# Designing a nanobody against a bacterial DUF192 protein

The target was a bacterial protein containing a DUF192 domain, and the sequence used may represent just one domain of it.

Target sequence: MNKKKVVKIINATNGHFLAKIAVYADSFFSRLVGLLGKKSLEEGEGLVLKPCNMVHTIGMRFDIDVLFLSEANEILYIINEMKPQKISPLIKKSVLVVELPAGTIQKTNTQIGDEIELLVENKPA

Starting nanobody: QVQLQESGGGLVQAGGSLRLSCAASGSPVSLHLMTWYRQAPGKQREWVATMDAGGDTDYASSVEGRFTLSRDNAKNTVYLQMNSLKPEDTAVYYCNLKRGPDSYWGQGTQVTVSS

Predicted starting complex, target first:
Amino acid sequence: MNKKKVVKIINATNGHFLAKIAVYADSFFSRLVGLLGKKSLEEGEGLVLKPCNMVHTIGMRFDIDVLFLSEANEILYIINEMKPQKISPLIKKSVLVVELPAGTIQKTNTQIGDEIELLVENKPA
Amino acid sequence: QVQLQESGGGLVQAGGSLRLSCAASGSPVSLHLMTWYRQAPGKQREWVATMDAGGDTDYASSVEGRFTLSRDNAKNTVYLQMNSLKPEDTAVYYCNLKRGPDSYWGQGTQVTVSS
């Protein structure tokens, strides 16, 4: 897989970073793979899944925080510290899911209704 | 009304240092995302560094290790300390304050690094 797309994830409502380098998974296979095979998700890391309205942690070995976003990047649903071997609800209006290190939502006081911004670092000239 | 004033730009030789200031009025810098961008002639504006409301910082890979963000909440000012400057750092540097969906910009300050 050449040239993975990476973004920064910001809670635009309260001005906090949620991730400094998040992989953007917008292909069928990259969405399918997700975080499988990883031993952890480090502080500042994350994963964006698009399109996405349901996630699972089957085969994972660590907890994650999960945000479900509308088409307007508004948080529709939150799962704090989603355990391995779980399947999320289907969130009908969700078009994008953000996966973060466990504890990120609580540390940043991120809430349903907050607006999320995705930023690309240092665009080529 | 939010207003930003950049200062501290100038001409410096390669390897030198400058400190840019972004003085804000109308909103506390400590409650918002504060970002420095730069734009060289003929190039698109590029992200340099951001400080979030909690004081956490992030830097573009091209400047990491050389530039340092800080802030002084009593002066409502954000600083960009630029060390080990290179000719490719030559640009107009802009400060940005983001408050929810709204974005506020200064007029910019010129940094010129001679070889």
């Amino acid at each position: 897989m050449n040239k993975k797309k990476v973004v920064k994830i910001i809670n635009a409502t309260n001005g906090h970073f949620l991730a400094k380098i998040a992989v953007y998974a917008d292909s069928f296979f990259s969405r399918l793979v997700g975080l499988l095979g990883k031993k952890s998700l480090e502080e500042g890391e994350g994963l964006v899944l698009k399109p996405c309205n349901m996630v699972h942690t089957i085969g994972m070995r660590f907890d994650i925080d999960v945000l479900f976003l509308s088409e307007a990047n508004e948080i529709l649903y939150i799962i704090n510290e989603m355990k391995p071997q779980k399947i999320s609800p289907l969130i009908k209006k969700s078009v994008l899911v953000v996966e973060l290190p466990a504890g990120t939502i609580q540390k940043t006081n991120t809430q349903i209704g907050d607006e999320i911004e995705l930023l690309v670092e240092n665009k080529p000239a | 009304q939010v207003q930003l004033q950049e200062s501290g730009g100038g001409l410096v030789q390669a390897g030198g240092s400058l400190r840019l200031s972004c003085a804000a009025s109308g909103s506390p810098v400590s409650l918002h995302l504060m970002t420095w961008y730069r734009q060289a002639p003929g190039k698109q504006r590029e992200w340099v560094a951001t400080m979030d409301a909690g004081g956490d910082t992030d830097y573009a890979s091209s400047v990491e290790g050389r530039f340092t963000l800080s802030r002084d909440n009593a002066k409502n000012t954000v600083y960009l300390q630029m060390n080990s400057l290179k000719p490719e750092d030559t640009a107009v540097y802009y400060c940005n304050l983001k408050r929810g969906p709204d974005s506020y910009w200064g007029q910019g300050t010129q940094v010129t690094v001679s070889s």

The target's site combined strand residues (Lys8, Ile10, Gly15 to Phe17, Glu115 to Glu117, Leu119) with loop residues (Ala12 to Asn14, Lys20, Val120 to Asn122). Numbering runs sequentially along each chain and follows no antibody scheme.

All structures and changes in binding were computed, and none was checked by measurement. Each round applied one or two swaps to the incumbent, the best design up to that point, and was compared with it.

## Round 1: position 53

The nanobody received glycine in place of Ala53, a CDR2 residue that lay against the target's Gly15 and shared a backbone hydrogen bond with it. Predicted binding was much weaker, and no reliable pose emerged. Glycine could still make that bond, so the lost methyl group or a looser backbone was the likelier cause.

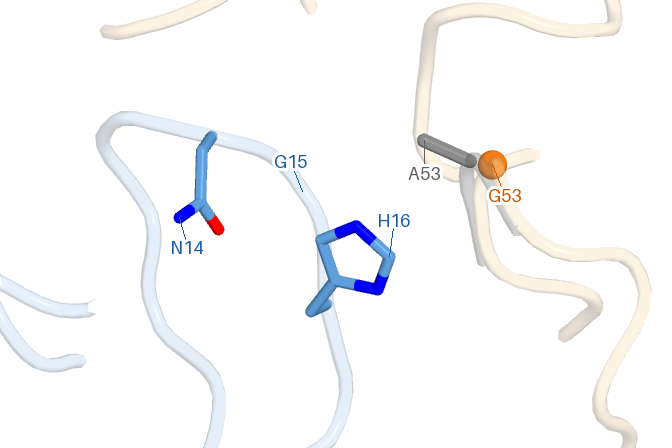
Glycine in place of Ala53 near Asn14, Gly15 and His16, with old side chains gray, new ones orange and target residues blue in the close-ups. Each close-up shows one of several predicted models, with close polar atoms joined by dashes; only those that persist from model to model count as bonds in the text.

## Round 2: positions 57 and 100

This round put valine in place of Thr57, whose backbone hydrogen-bonded to the target's Lys20, and lysine in place of Gly100, which grazed the target's Ala12 from CDR3. Predicted binding was essentially unchanged, so the incumbent stayed.

Val57 kept the bond, which needed no particular side chain. Lys100 made a backbone hydrogen bond with Ala12, touched Thr13 and formed a salt bridge with Glu115. The pose shifted, adding contacts at the nanobody's Asp58 and Ser61 but costing Ala53 its packing on Gly15. Gains and losses may have cancelled.

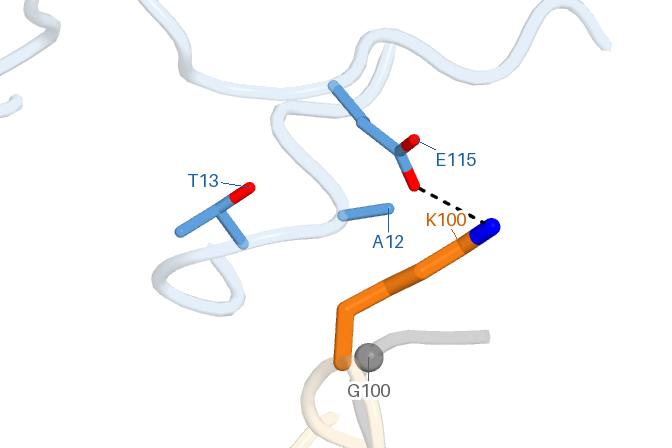
Lysine in place of Gly100, with the target's Ala12, Thr13 and Glu115.

## Round 3: position 58

The swap was tyrosine in place of Asp58, a CDR2 residue that formed a salt bridge with the target's Lys8 and touched Phe17 and Lys20. The variant ranked far lower and could not be placed with confidence. A bulky, neutral ring was probably a poor substitute for a small acid between lysines.

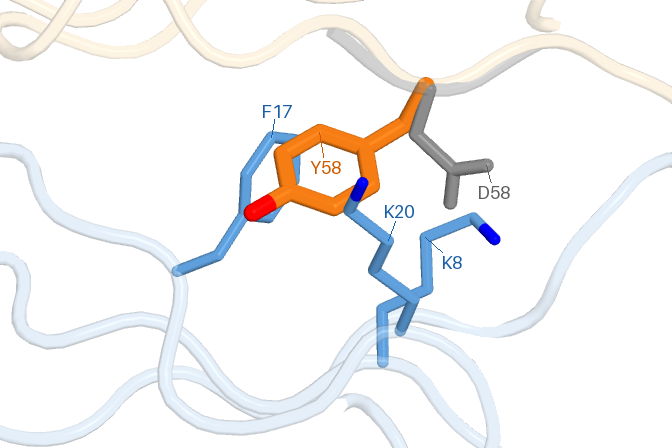
Tyrosine in place of Asp58, overlaid on the incumbent's pose with the target's Lys8, Phe17 and Lys20.

## Round 4: positions 57 and 58

Leucine went in place of Thr57, the backbone partner of the target's Lys20, and tryptophan in place of Asp58, the charge partner of its Lys8. The predicted effect was strongly negative, and the binding geometry became uncertain. Losing the acid again was a plausible cause, although leucine's share could not be separated.

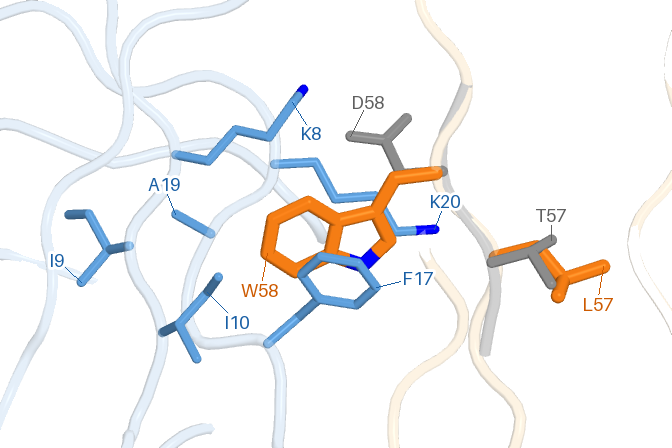
Leucine in place of Thr57 and tryptophan in place of Asp58, overlaid on the incumbent's pose near the target's Lys8, Ile10, Phe17 and Lys20.

## Round 5: position 53

Next came leucine in place of Ala53, the residue resting on the target's Gly15. Predicted binding was greatly reduced, with no dependable pose. Leucine may have been too large for this close approach of backbones. Together with glycine, it suggested a narrow preference for a small side chain.

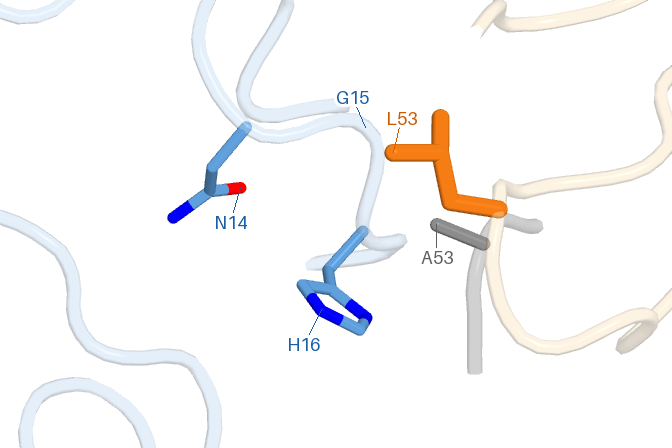
Leucine in place of Ala53, with the target's Asn14, Gly15 and His16.

## Round 6: positions 56 and 59

CDR2 took methionine in place of Asp56 and arginine in place of Tyr59. Asp56 had touched the target's Phe17 and formed a salt bridge with Lys20, while Tyr59 had no steady contact. The pair ranked far lower, and its placement was unresolved. Removing an acid and adding a base near target lysines may both have hurt.

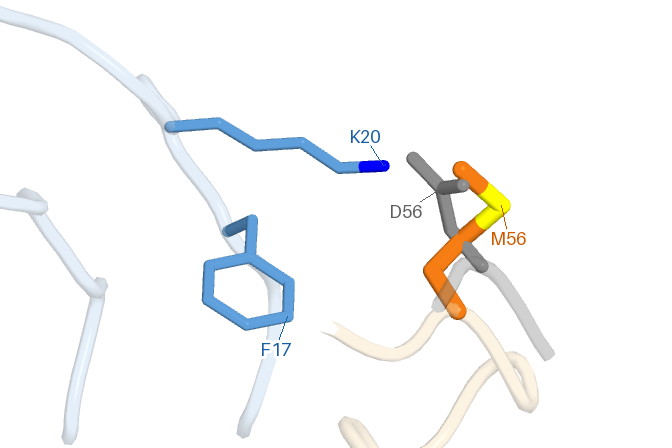
Methionine in place of Asp56, with the target's Phe17 and Lys20.

## Round 7: positions 33 and 54

The swaps were glutamine in place of Leu33, which sat against the target's Ile10 and Gly15 from CDR1, and aspartate in place of Gly54, which brushed its His16. Predicted binding was much weaker, and no trustworthy pose was found. A long polar side chain may have suited Ile10 poorly, or the CDR2 loop may have needed glycine's flexibility.

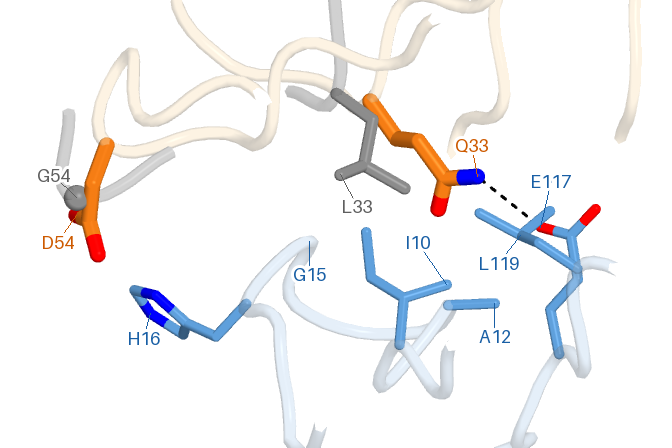
Glutamine in place of Leu33 and aspartate in place of Gly54, near target residues including Ile10, Gly15 and His16.

## Round 8: position 52

Threonine went in place of Asp52, a CDR2 residue that touched the target's His16 and Phe17 and hydrogen-bonded to the backbone of Phe17. The predicted effect was negative, leaving the pose in doubt. Threonine's shorter, branched side chain probably could not reproduce the carboxylate's bond.

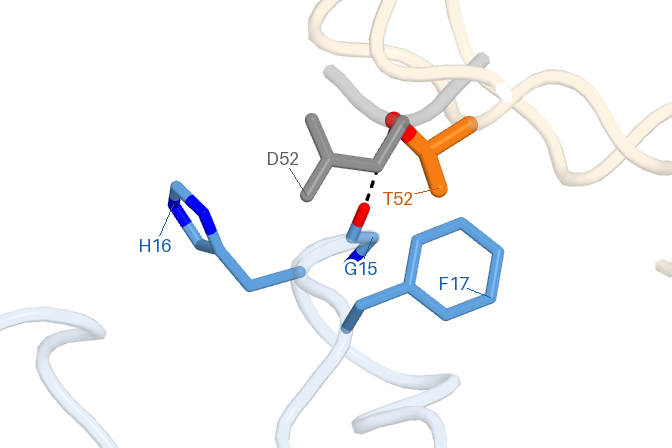
Threonine in place of Asp52, with the target's Gly15, His16 and Phe17.

## Round 9: position 56

This variant had leucine in place of Asp56, the neighbor of the target's Phe17 and Lys20. It ranked lower and lacked a well-defined pose. Leucine might have packed against the aromatic ring but could not form the salt bridge, suggesting that charge mattered more here than hydrophobic surface.

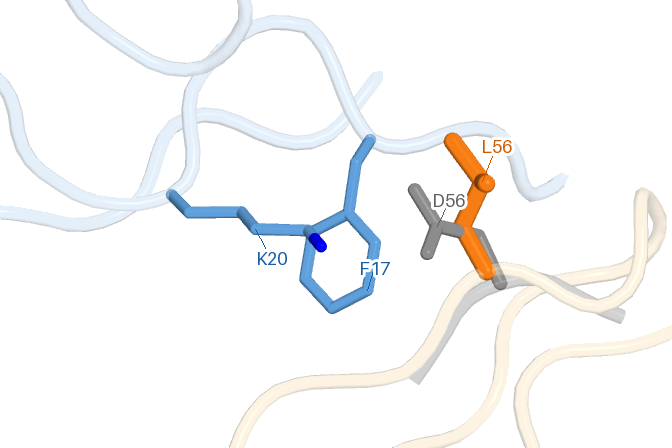
Leucine in place of Asp56, with the target's Phe17 and Lys20.

## Round 10: positions 53 and 58

Glutamine in place of Ala53, which met the target's Gly15, was combined with tyrosine in place of Asp58, which paired with its Lys8. Predicted binding was sharply reduced, and no convincing arrangement appeared. Tyrosine alone had already caused a large drop, so little could be concluded about glutamine.

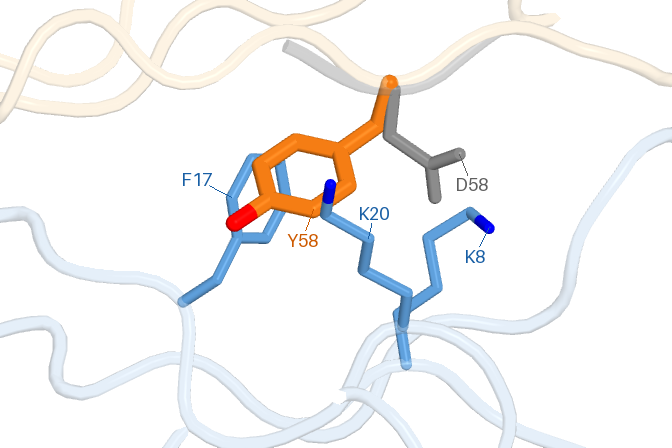
Tyrosine in place of Asp58, overlaid on the incumbent's pose beside the target's Lys8, Phe17 and Lys20.

## Round 11: position 58

Here leucine stood in place of Asp58, which had contacted the target's Lys8, Phe17 and Lys20. Predicted binding was weaker and the pose unreliable, though the drop was smaller than with tyrosine. Every replacement at this position had removed the negative charge, the likely shared problem, and aromatic bulk perhaps added to it.

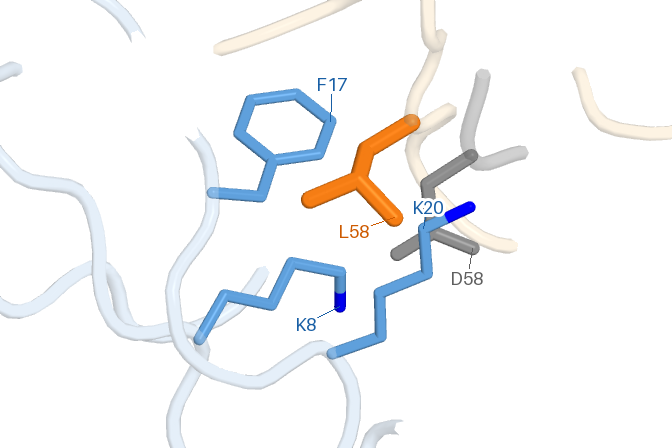
Leucine in place of Asp58, with the target's Lys8, Phe17 and Lys20.

## Round 12: positions 52 and 100

The nanobody took isoleucine in place of Asp52, which bonded to the target's Phe17 backbone, and aspartate in place of Gly100, which lightly touched its Ala12. The design ranked far lower and could not be positioned reliably. Isoleucine's side chain could not hydrogen-bond, and Asp100 may have been repelled by the target's Glu115, but neither effect was isolated.

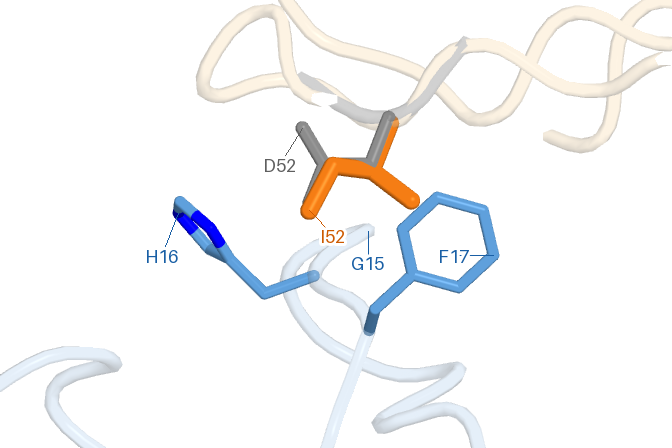
Isoleucine in place of Asp52, overlaid on the incumbent's pose with the target's Gly15, His16 and Phe17.

## Round 13: positions 33 and 98

Proline went in place of Leu33, which contacted the target's Ile10 and Gly15, and arginine in place of Lys98, a CDR3 residue salt-bridged to its Glu117. The modelled interface improved greatly, and this design became the incumbent.

Pro33 retained leucine's partners, while Arg98 kept the salt bridge and also reached Ala12. As the pose shifted, the nanobody's Trp47 met Leu119, Asp58 packed against Lys8, and Ser61 added a hydrogen bond to Glu121. A more compact residue at 33 and arginine's broader charged group may both have helped seat the nanobody, but neither could be credited alone.

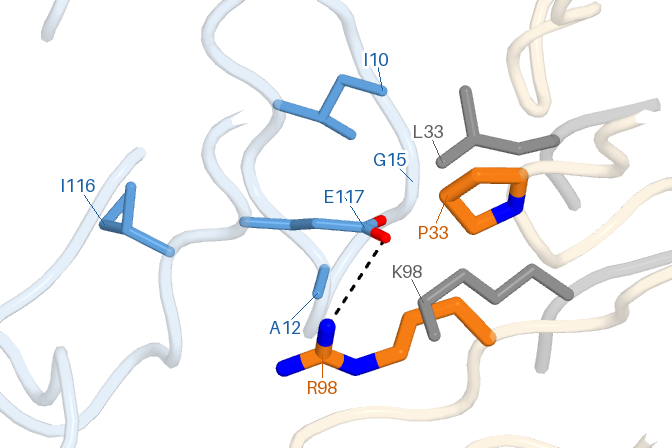
Proline in place of Leu33 and arginine in place of Lys98, near the target's Ile10, Ala12, Gly15 and Glu117.

## Round 14: position 59

The swap was serine in place of Tyr59, which now just skimmed the target's Glu121. Predicted binding stayed about the same, and tyrosine was retained. Ser59 made no consistent contact, so the ring had apparently contributed little.

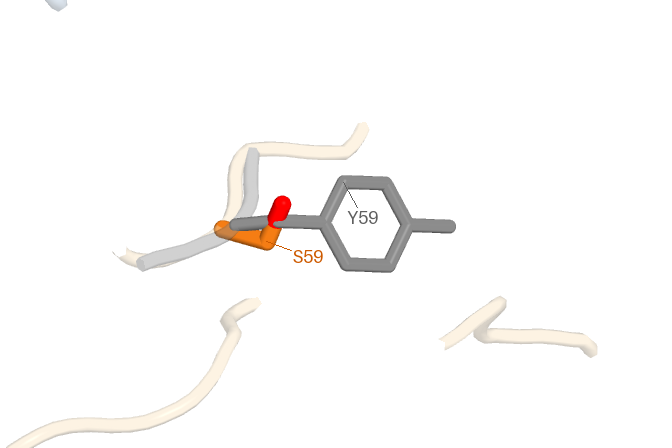
Serine in place of Tyr59, with no target residue near enough to draw.

## Round 15: position 33

Alanine went in place of Pro33, which lay against the target's Ile10 and Gly15. Predicted binding was stronger, making this the new incumbent. Ala33 touched only Ile10, so the contacts did not explain the gain. Relief from crowding or from proline's backbone constraint was a possibility.

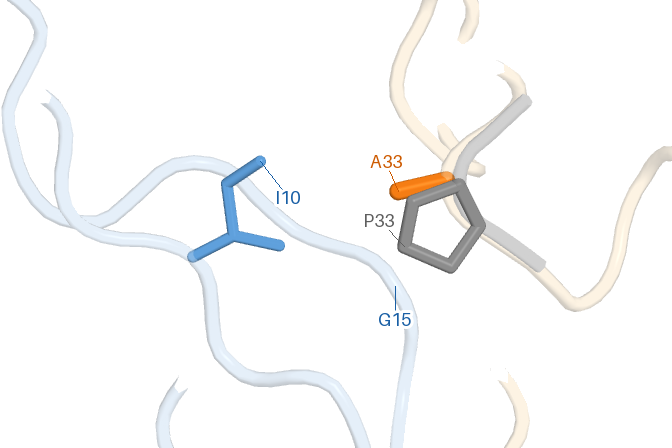
Alanine in place of Pro33, with the target's Ile10 and Gly15.

## Round 16: position 33

This round tested serine in place of Ala33, the neighbor of the target's Ile10. The predicted effect was about neutral, and alanine stayed. Ser33 kept the same contact, suggesting that small size mattered more here than strict hydrophobicity.

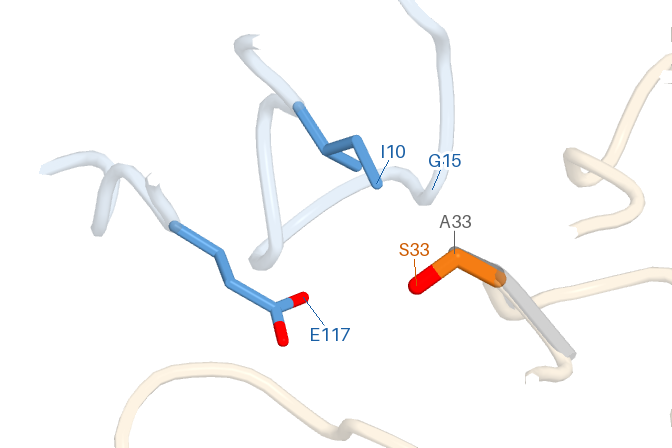
Serine in place of Ala33, with the target's Ile10, Gly15 and Glu117.

## Round 17: position 100

Glutamate went in place of Gly100, which by now shared a backbone hydrogen bond with the target's Ala12. The modelled interface deteriorated sharply, and the swap was dropped.

Glu100 lost that backbone bond and hydrogen-bonded to Thr13, but also pressed against the like-charged Glu115. The nanobody's Arg98 gained a salt bridge with Glu115 while losing its packing on Glu117, and Pro101 lost its contact with Glu115. Charge repulsion probably drove this, consistent with lysine having been tolerated in round 2 and aspartate appearing in a much lower-ranked pair in round 12.

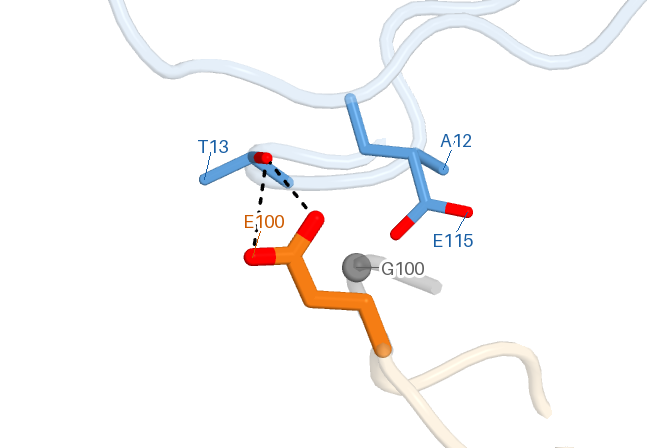
Glutamate in place of Gly100, with the target's Ala12, Thr13 and Glu115.

## The best design and what the predictions favored

The best design came from round 15, with alanine in place of Leu33 and arginine in place of Lys98. It ranked far higher than the start, and its interface was predicted with confidence.

Final nanobody: QVQLQESGGGLVQAGGSLRLSCAASGSPVSLHAMTWYRQAPGKQREWVATMDAGGDTDYASSVEGRFTLSRDNAKNTVYLQMNSLKPEDTAVYYCNLRRGPDSYWGQGTQVTVSS

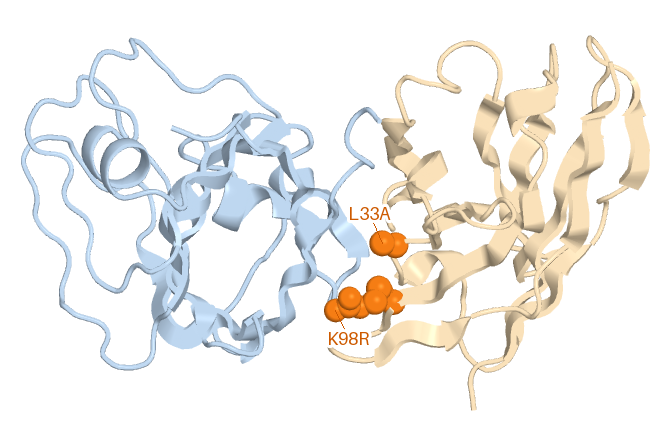
The final complex, with the target pale blue, the nanobody pale orange and the side chains changed from the start as orange spheres.

The predictions favored leaving the nanobody's CDR2 contacts intact: Asp52 bonding to the target's Phe17 backbone, Ala53 fitting against Gly15, and Asp56 and Asp58 pairing with Lys20 and Lys8. Framework residues Trp47 and Ser61 extended the interface to the target's Glu121, although neither was varied.

Elsewhere, they favored a small residue, alanine or serine, at nanobody position 33 against the target's Ile10. Position 98 supplied a positive charge for Glu117, with arginine in the best design though never tested alone, and Gly100 met the target's Ala12 backbone to backbone. Position 59 tolerated serine.

The changes to avoid, according to the predictions, were neutral replacements for the CDR2 aspartates, glycine or a bulky side chain at 53, and an acid at 100 beside the target's Glu115.